A single tryptophan dominates this site. It sits on a helix of thymidylate kinase from a Candidatus Parcubacteria bacterium, an enzyme that phosphorylates dTMP, and the binder is a 64-residue helical miniprotein. Each effect on binding below is a computational call, as are the structures: a prediction model judged the interface, and nobody measured it.

Target sequence: MTKPIFIAIEGTDCSGKATQTEKLKQRFIAEGQSTEVFAFPRYGQPACVLVEKYLHGEYGTAIEVGPYAGSMFYAADRYDASFDIRKNLEAGTNVICDRFTSSNMGHQAGKIENLTERDLYLEWLDNFEFKLLNIPRPDKIVFLYVHPEISQKLMAERANKEYLKGKKKDIHEADMDHLMKASNAFLYVAKKYNWIVIDCAPEGELLSIDMIHEMVWKGVNA

Starting binder: MSEEDKEEFERVNEDPKKLLRKIIKKLEEKLKEDPEDEEAKIQLKILVDILYRLNKLDFEEFVR

Folding the sequences together gives this model.
């Protein structure tokens, strides 16, 4: 008898996270396992409005609010969702979260240079969500990694393609230093918590959707 | 578990508690003006629950 599995999917921009999440769901369903997907933040939900207000600066800048209180808004959204997540797991339904607590860990780790302070924050957030709030802990966390140089190249190619089709160019490109810091922080967190890291572009080009899916499938079933 | 670890843990929990109290007061004020604001009711219930849990925190159980 298979016990339901709770998986969180994280990923570098351009990793195809949404595509991989959907393929993983469909693979479980094809294998006869009921599976539901949750995506975070749950923009538009009442609990997630607090995240939206925070992002709009209603509680101060991100620096003024700080990492602990800033993470709380996202934790409140996940806490509210946790009752549905728990209900699915108790019914024998697999749960896949497109982003979860792990997203806040990676992003905040990238902003905390002192490693002692970084580890204190990470351990606090882990305890805050999974012990204090009793949010279900993912059994597996998958990080779809794309090296920042490759990710930046892919984002630029996508923006040019949209521009040539008469669409406005995406100007959300970040400088390479920022991308490297965020990426290295996610890898730091992944090592600390033994995430499944999938190198999606080991030879400088994205692997096929199917190849990445098989790596994900193997990882979550190991 | 060192006494320094316990003190630092308690210090970092004060930031979210302080912000929660401010937001809760604002939501209560909003509900006084509009008692039928269902979104504010949901938000208030969630934040009060979180603050309650933070106030009853068992440090040893939390870090274990």
């Amino acid at each position: 008898m298979t016990k339901p599995i709770f998986i969180a999917i994280e990923g570098t921009d351009c990793s195809g996270k949404a595509t991989q999440t959907e393929k993983l769901k469909q693979r479980f369903i094809a294998e006869g396992q009921s599976t539901e997907v949750f995506a975070f933040p749950r923009y538009g939900q009442p609990a997630c409005v607090l995240v939206e207000k925070y992002l709009h600066g209603e509680y101060g800048t991100a620096i003024e609010v700080g990492p602990y209180a800033g993470s709380m808004f996202y934790a409140a959204d996940r806490y509210d969702a946790s009752f549905d997540i728990r209900k699915n797991l108790e019914a024998g339904t697999n749960v896949i979260c497109d982003r979860f607590t792990s997203s806040n860990m990676g992003h905040q780790a990238g902003k905390i240079e002192n490693l002692t302070e970084r580890d204190l924050y990470l351990e606090w957030l882990d305890n805050f969500e999974f012990k204090l709030l009793n949010i279900p802990r993912p059994d597996k966390i998958v990080f779809l990694y794309v090296h920042p140089e490759i990710s930046q190249k892919l984002m630029a190619e996508r923006a040019n393609k949209e521009y040539l089709k008469g669409k406005k160019k995406d100007i959300h490109e970040a400088d390479m230093d920022h991308l490297m810091k965020a990426s290295n922080a996610f890898l730091y967190v992944a090592k600390k918590y033994n995430w499944i890291v999938i190198d999606c572009a080991p030879e400088g080009e994205l692997l096929s959707i199917d190849m990445i899916h098989e790596m994900v499938w193997k990882g979550v079933n190991a | 578990m060192s006494e320094e670890d316990k003190e630092e843990f308690e210090r970092v929990n004060e930031d979210p508690k302080k912000l929660l109290r401010k937001i809760i007061k604002k939501l209560e004020e909003k509900l006084k003006e509009d008692p039928e604001d269902e979104e504010a009711k949901i938000q208030l219930k969630i934040l009060v629950d979180i603050l309650y849990r933070l106030n009853k925190l068992d440090f040893e159980e939390f870090v274990r």

The tryptophan is the target's Trp124. In the starting model, the binder's Phe9, Val12, Pro16 and Phe62 pack against it, and Asn13 hydrogen-bonds to it. Binder helix 1 also reaches target Tyr59, Met72 and Phe73, while helix 2 covers Pro46, Val49, Leu50, Tyr79 and Leu132. Each variant is compared with the baseline, the best design so far.

### Variant 1: L47F/V63A

L47F on helix 2 and V63A on helix 3 are together predicted to impair binding severely, so the baseline stays. Leu47 packs on target Leu50, and Val63 only grazes Lys131. The variant has no reliably placed interface, so its new contacts can't be read. The bulkier Phe47 may fit poorly, but the pair doesn't isolate it.

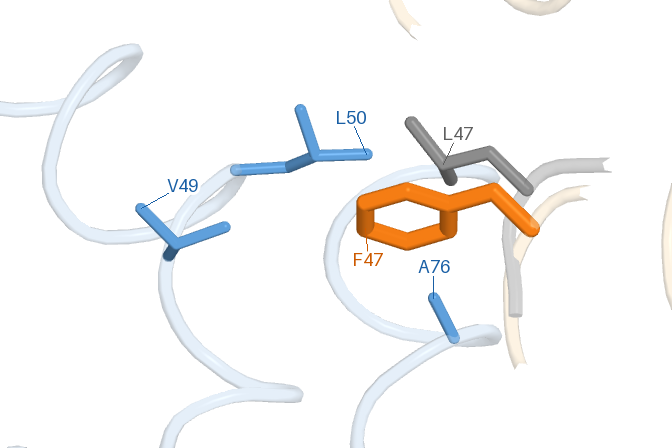
Close-up of L47F near target Val49, Leu50 and Ala76, with the old side chain gray, the new one orange and the target's residues blue. Each close-up shows one of several predicted models, with close polar atoms joined by dashes; the text follows the consensus of the predictions, so the two can differ.

### Variant 2: F9W/L47A/R53G

With F9W on helix 1 and L47A and R53G on helix 2, the modelled interaction gets much weaker, and the baseline is unchanged. Arg53 hydrogen-bonds to Tyr79 and to the backbone of Leu132, and glycine has no side chain to do either. That loss probably hurts, though the model gives no dependable pose and three mutations share the result.

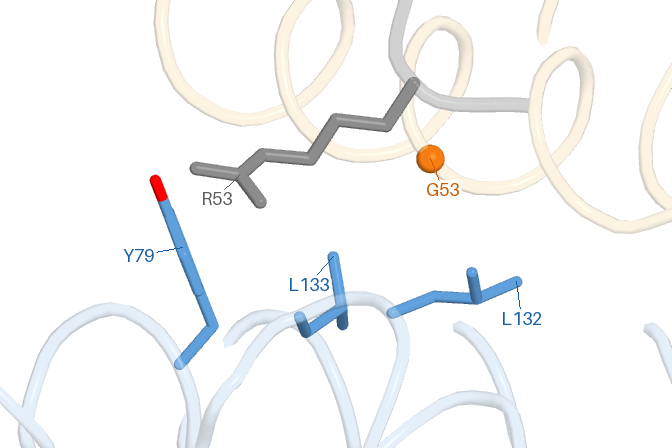
Close-up of R53G, with target Tyr79, Leu132 and Leu133.

### Variant 3: I23T/V63L

I23T on helix 1 plus V63L on helix 3 is predicted to improve binding and becomes the new baseline. Ile23 packs on target Tyr59 and Phe73; Thr23 keeps only Phe73. Leu63 has no lasting contact with the target. The contacts don't explain the gain, since on paper the interface shrinks.

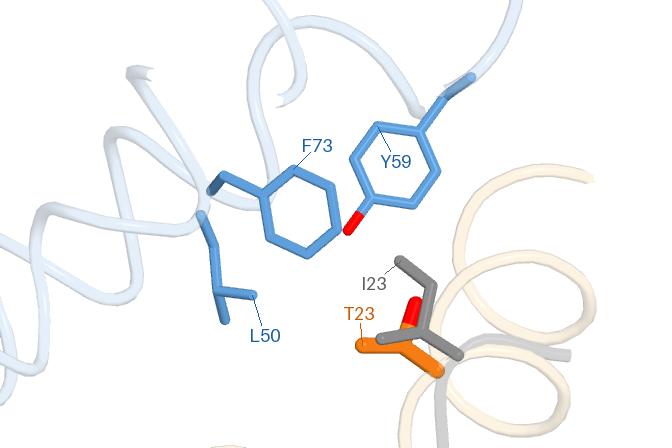
Close-up of I23T, with target Leu50, Tyr59 and Phe73.

### Variant 4: F9W/L20M

F9W and L20M, both on helix 1, make the modelled interaction stronger, and both carry forward. In this baseline Phe9 has no steady target contact, whereas Trp9 packs on Trp124, Asn127 and Phe128. Met20 stays on Met72, as Leu20 did. The larger aromatic surface of Trp9 is a likely contributor, though L20M came with it.

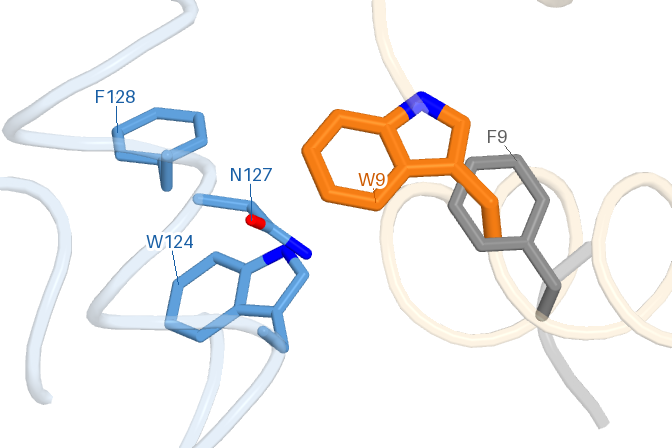
Close-up of F9W, with target Trp124, Asn127 and Phe128.

### Variant 5: L19F/M20F/L54D

Combining L19F and M20F on helix 1 with L54D on helix 2 is predicted to impair binding badly; the baseline holds. Leu19 packs on Tyr59, Met72 and Phe73, Met20 on Met72, and Leu54 on Phe128 and Leu132. No trustworthy pose shows what replaces them. A charged Asp54 against those greasy residues is a plausible problem, but the two added phenylalanines could matter as well.

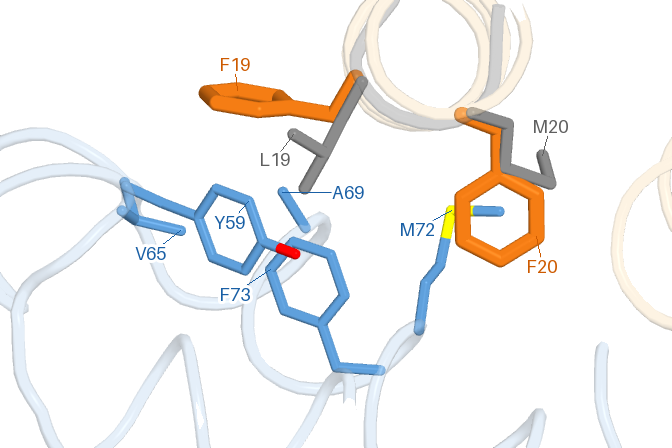
Close-up of L19F and M20F, with target Tyr59, Val65, Ala69, Met72 and Phe73.

### Variant 6: Q43L/R64A

Q43L on helix 2 and R64A at the C-terminus are predicted to impair binding by a wide margin, leaving the baseline in place. Gln43 hydrogen-bonds to the backbone of Pro46 and packs on Leu50. Leu43 gives up that bond but packs on Ala47, Val49 and Leu50. Residue 64 brushes Lys131 either way. These modest changes don't account for so large a drop.

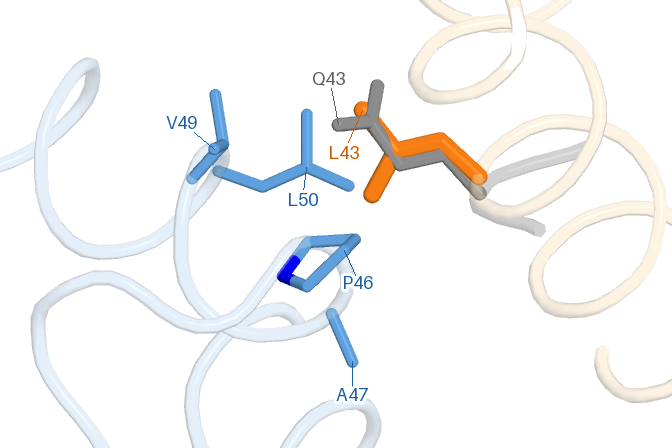
Close-up of Q43L, with target Pro46, Ala47, Val49 and Leu50.

### Variant 7: D5E/P16I/T23E/Q43L

D5E, P16I and T23E on helix 1, with Q43L on helix 2, are predicted to improve binding, and all four enter the baseline. Glu5 now packs on Leu120, and Ile16 on Met72 and Trp124. Thr23 had only loose contacts; Glu23 forms a salt bridge with Lys53 and a hydrogen bond to Tyr59. Trp9 also gains a hydrogen bond to the backbone of Leu120. Opposite charges at Glu23 and Lys53 probably help, but the four mutations can't be separated.

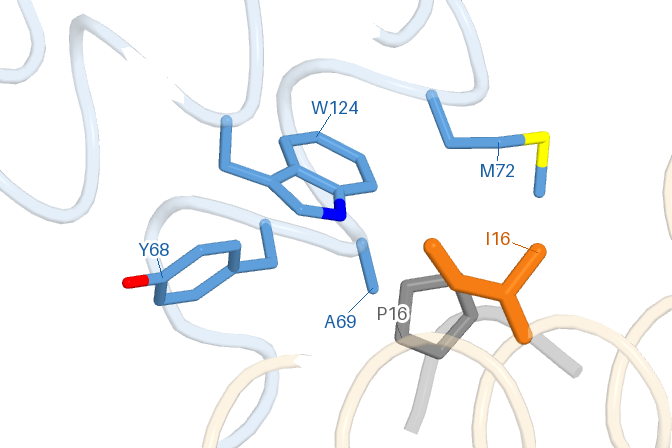
Close-up of P16I, with target Tyr68, Ala69, Met72 and Trp124.

### Variant 8: E23K/L54Q

E23K on helix 1 and L54Q on helix 2 weaken the modelled interaction, so neither is kept. Lys23 still packs on Leu50 and Tyr59 but loses the salt bridge to Lys53 and the hydrogen bond to Tyr59. Gln54 keeps Leu132 and drops Phe128. Placing a positive charge near Lys53 is a likely cost, with the more polar Gln54 a second suspect.

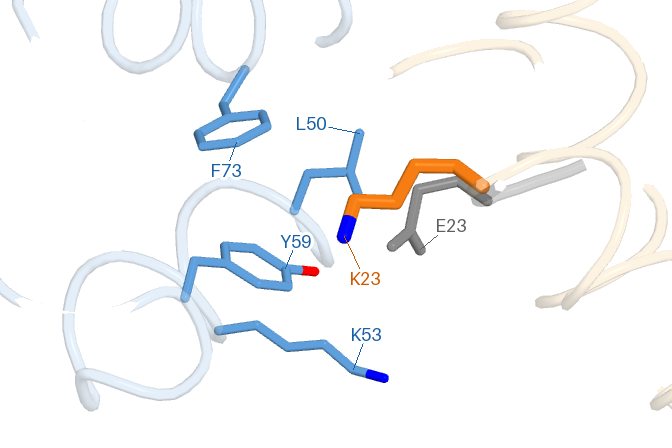
Close-up of E23K, with target Leu50, Lys53, Tyr59 and Phe73.

### Variant 9: E61N/F62L

E61N and F62L, neighbors on helix 3, leave predicted binding about the same, and the baseline stays. That is surprising. Phe62 packs on Trp124, Asn127, Phe128 and Leu132, and the backbones of residues 61 and 62 hydrogen-bond to Lys131 and Asn127. The variant shows no steady target contact at either position, and the contacts don't say what compensates.

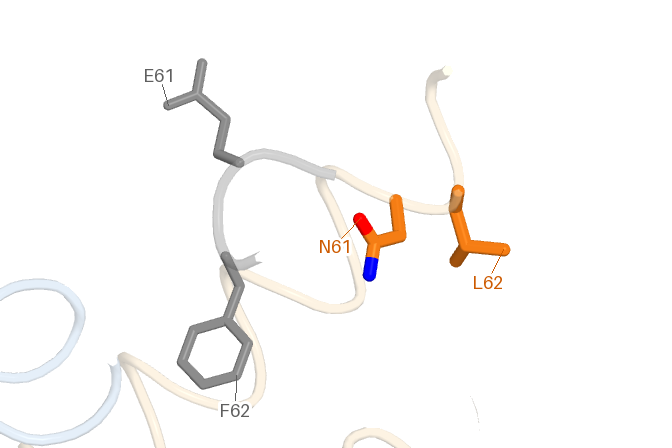
Close-up of F62L and E61N, with the old binder laid onto the new pose and no target residue close enough to be drawn.

### Variant 10: L57M/L63I/R64A

L57M in the loop after helix 2, L63I on helix 3 and R64A at the C-terminus are together predicted to improve binding, giving a new baseline. Leu57 packs on Leu132; Met57 covers Lys131 as well. Ile63 only grazes Asn127 and Lys131, and the backbone of Ala64 hydrogen-bonds to Lys131. Met57's longer side chain may help it reach further, but the variant doesn't isolate it.

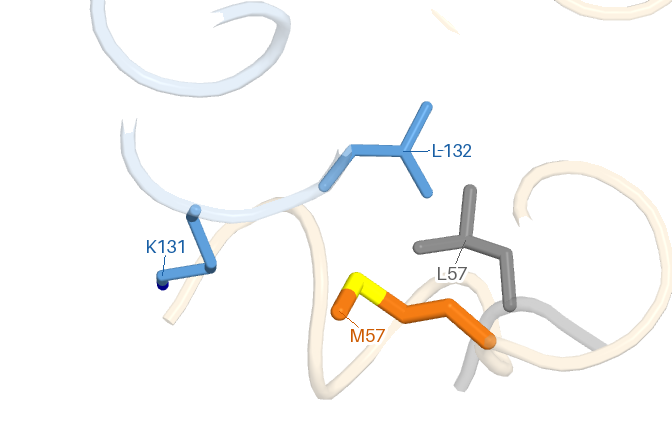
Close-up of L57M, with target Lys131 and Leu132.

### Variant 11: W9H/F62V

W9H on helix 1 with F62V on helix 3 is predicted to impair binding; the baseline remains. His9 keeps the contacts of Trp9 with Leu120, Glu123 and Trp124, including the hydrogen bond to Leu120's backbone. Val62 loses everything Phe62 held. Histidine's smaller, more polar ring may pack less well on Trp124, but the effects of the two mutations aren't separated.

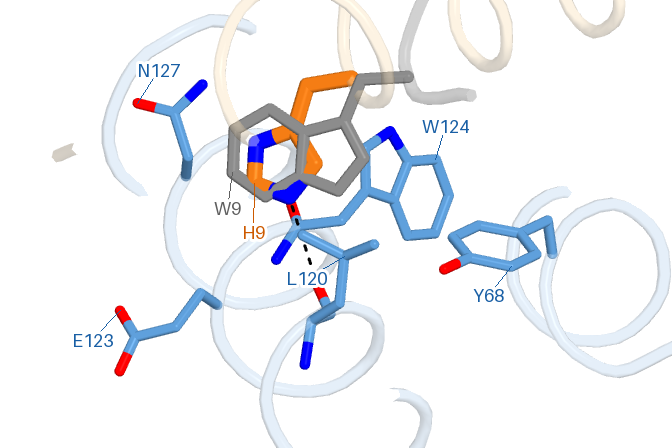
Close-up of W9H, with target Tyr68, Leu120, Glu123, Trp124 and Asn127.

### Variant 12: L47M/M57I

For L47M on helix 2 and M57I in the loop, predicted binding hardly moves, and the baseline is retained. Met47 packs on Leu50 just as Leu47 does. Ile57 keeps Leu132 but gives up Lys131. Both swaps preserve hydrophobic character, which probably explains the tolerance.

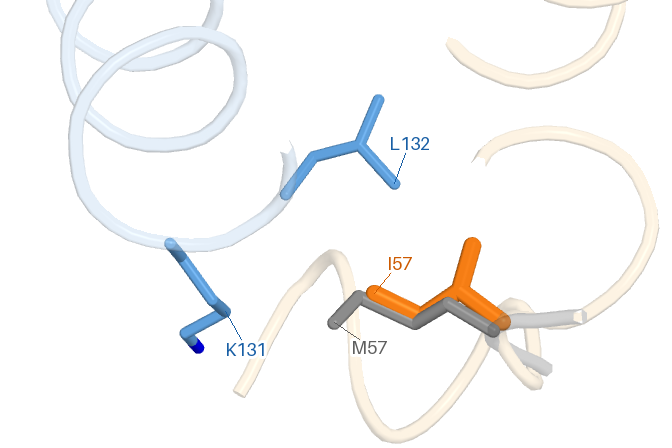
Close-up of M57I, with target Lys131 and Leu132.

### Variant 13: W9L/V12L/I46H

W9L and V12L on helix 1, plus I46H on helix 2, are predicted to impair binding drastically, and the baseline stands. Trp9 and Val12 both pack on Trp124, while Ile46 packs on Ala47 and Asp80. The new placement is too uncertain to read. Losing Trp9's aromatic ring and putting polar histidine at 46 are both reasonable suspects.

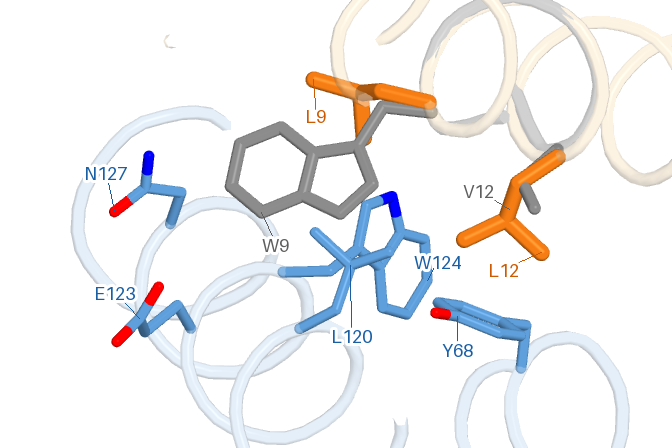
Close-up of W9L and V12L, with the variant laid onto the earlier design's pose and target Tyr68, Leu120, Glu123, Trp124 and Asn127 drawn.

### Variant 14: I16L/I46L

I16L on helix 1 and I46L on helix 2 make no real difference to predicted binding, so the baseline isn't replaced. Leu16 keeps Met72 and Trp124 and adds Ala69. Leu46 keeps Ala47 and Asp80 and adds Ala76 and Tyr79. Leucine and isoleucine are similar in size and greasiness, which fits the flat result.

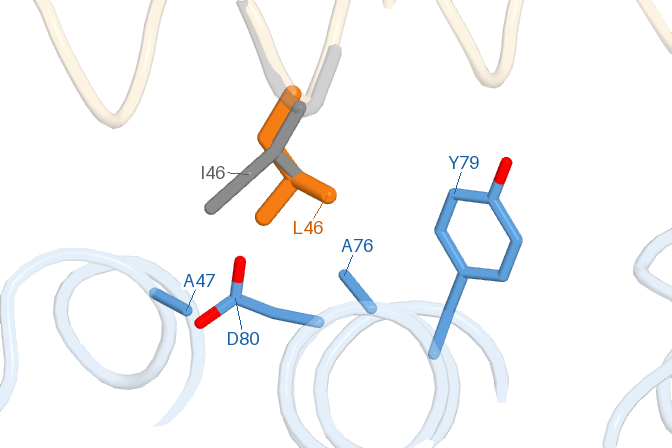
Close-up of I46L, with target Ala47, Ala76, Tyr79 and Asp80.

### Variant 15: E8L/Y52K

E8L on helix 1 and Y52K on helix 2 come out level with the baseline, which is kept. Residue 8 packs on Leu120 as either glutamate or leucine. Residue 52 has no steady target contact before or after, so its change of charge probably matters little here.

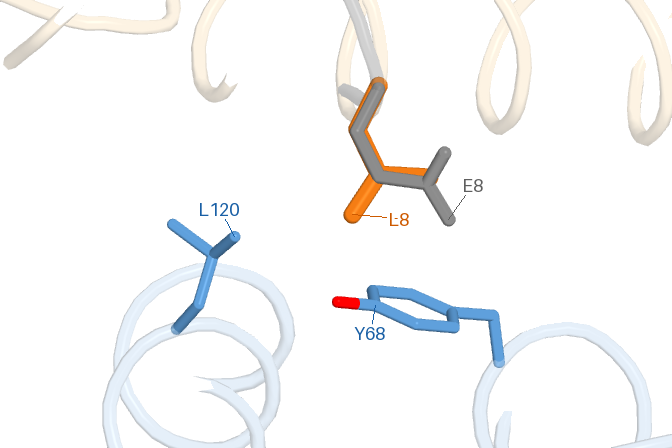
Close-up of E8L, with target Tyr68 and Leu120.

### Variant 16: E8L/V12I/I42V/I46V

E8L and V12I on helix 1, with I42V and I46V on helix 2, again leave predicted binding about where it was, and the baseline stays. Ile12 still packs on Tyr68 and Trp124, and Val42 on Pro46. Val46 trades Ala47 for Ala76 and keeps Asp80. Leu8 touches Leu120 only lightly. Three of the four swaps are between similar hydrophobic side chains, which likely explains the small effect.

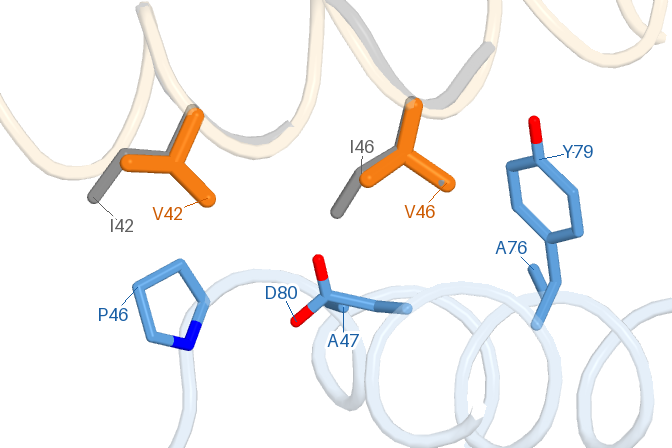
Close-up of I46V and I42V, with target Pro46, Ala47, Ala76, Tyr79 and Asp80.

### Where it ends up

The overall best is the baseline set by L57M/L63I/R64A, predicted to bind far better than the starting design.

Final binder: MSEEEKEEWERVNEDIKKLMRKEIKKLEEKLKEDPEDEEAKILLKILVDILYRLNKMDFEEFIA

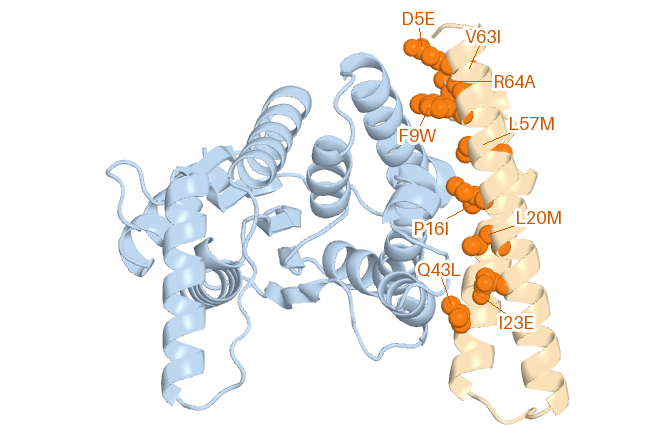
The whole final complex, with the target pale blue, the binder pale orange and the side chains that differ from the start shown as orange spheres.

### What this target wants from a binder

Around Trp124, the predictions favor a large aromatic at binder position 9, ideally tryptophan, backed by a small branched hydrophobic at 12 (valine or isoleucine) and isoleucine or leucine at 16. Both variants that removed Trp9 do worse, though never as its only mutation. Phe62 makes many contacts here, yet F62L/E61N costs nothing, so its importance is unsettled.

Near Lys53, glutamate at 23 looks best, and lysine there is best avoided. On helix 2, the predictions favor medium-sized hydrophobics: leucine or methionine at 47, isoleucine, leucine or valine at 46, and leucine at 54. Polar or charged replacements at 46 and 54 appear only in weaker variants, always with company. Arg53 is worth keeping for its bonds to Tyr79 and Leu132, although its one replacement was also part of a group.

Leu43 and Ala64 are cautionary cases: together they accompany a large predicted loss, yet each later joins an improved design. Their effects seem to depend on the surrounding sequence, so judge them in context.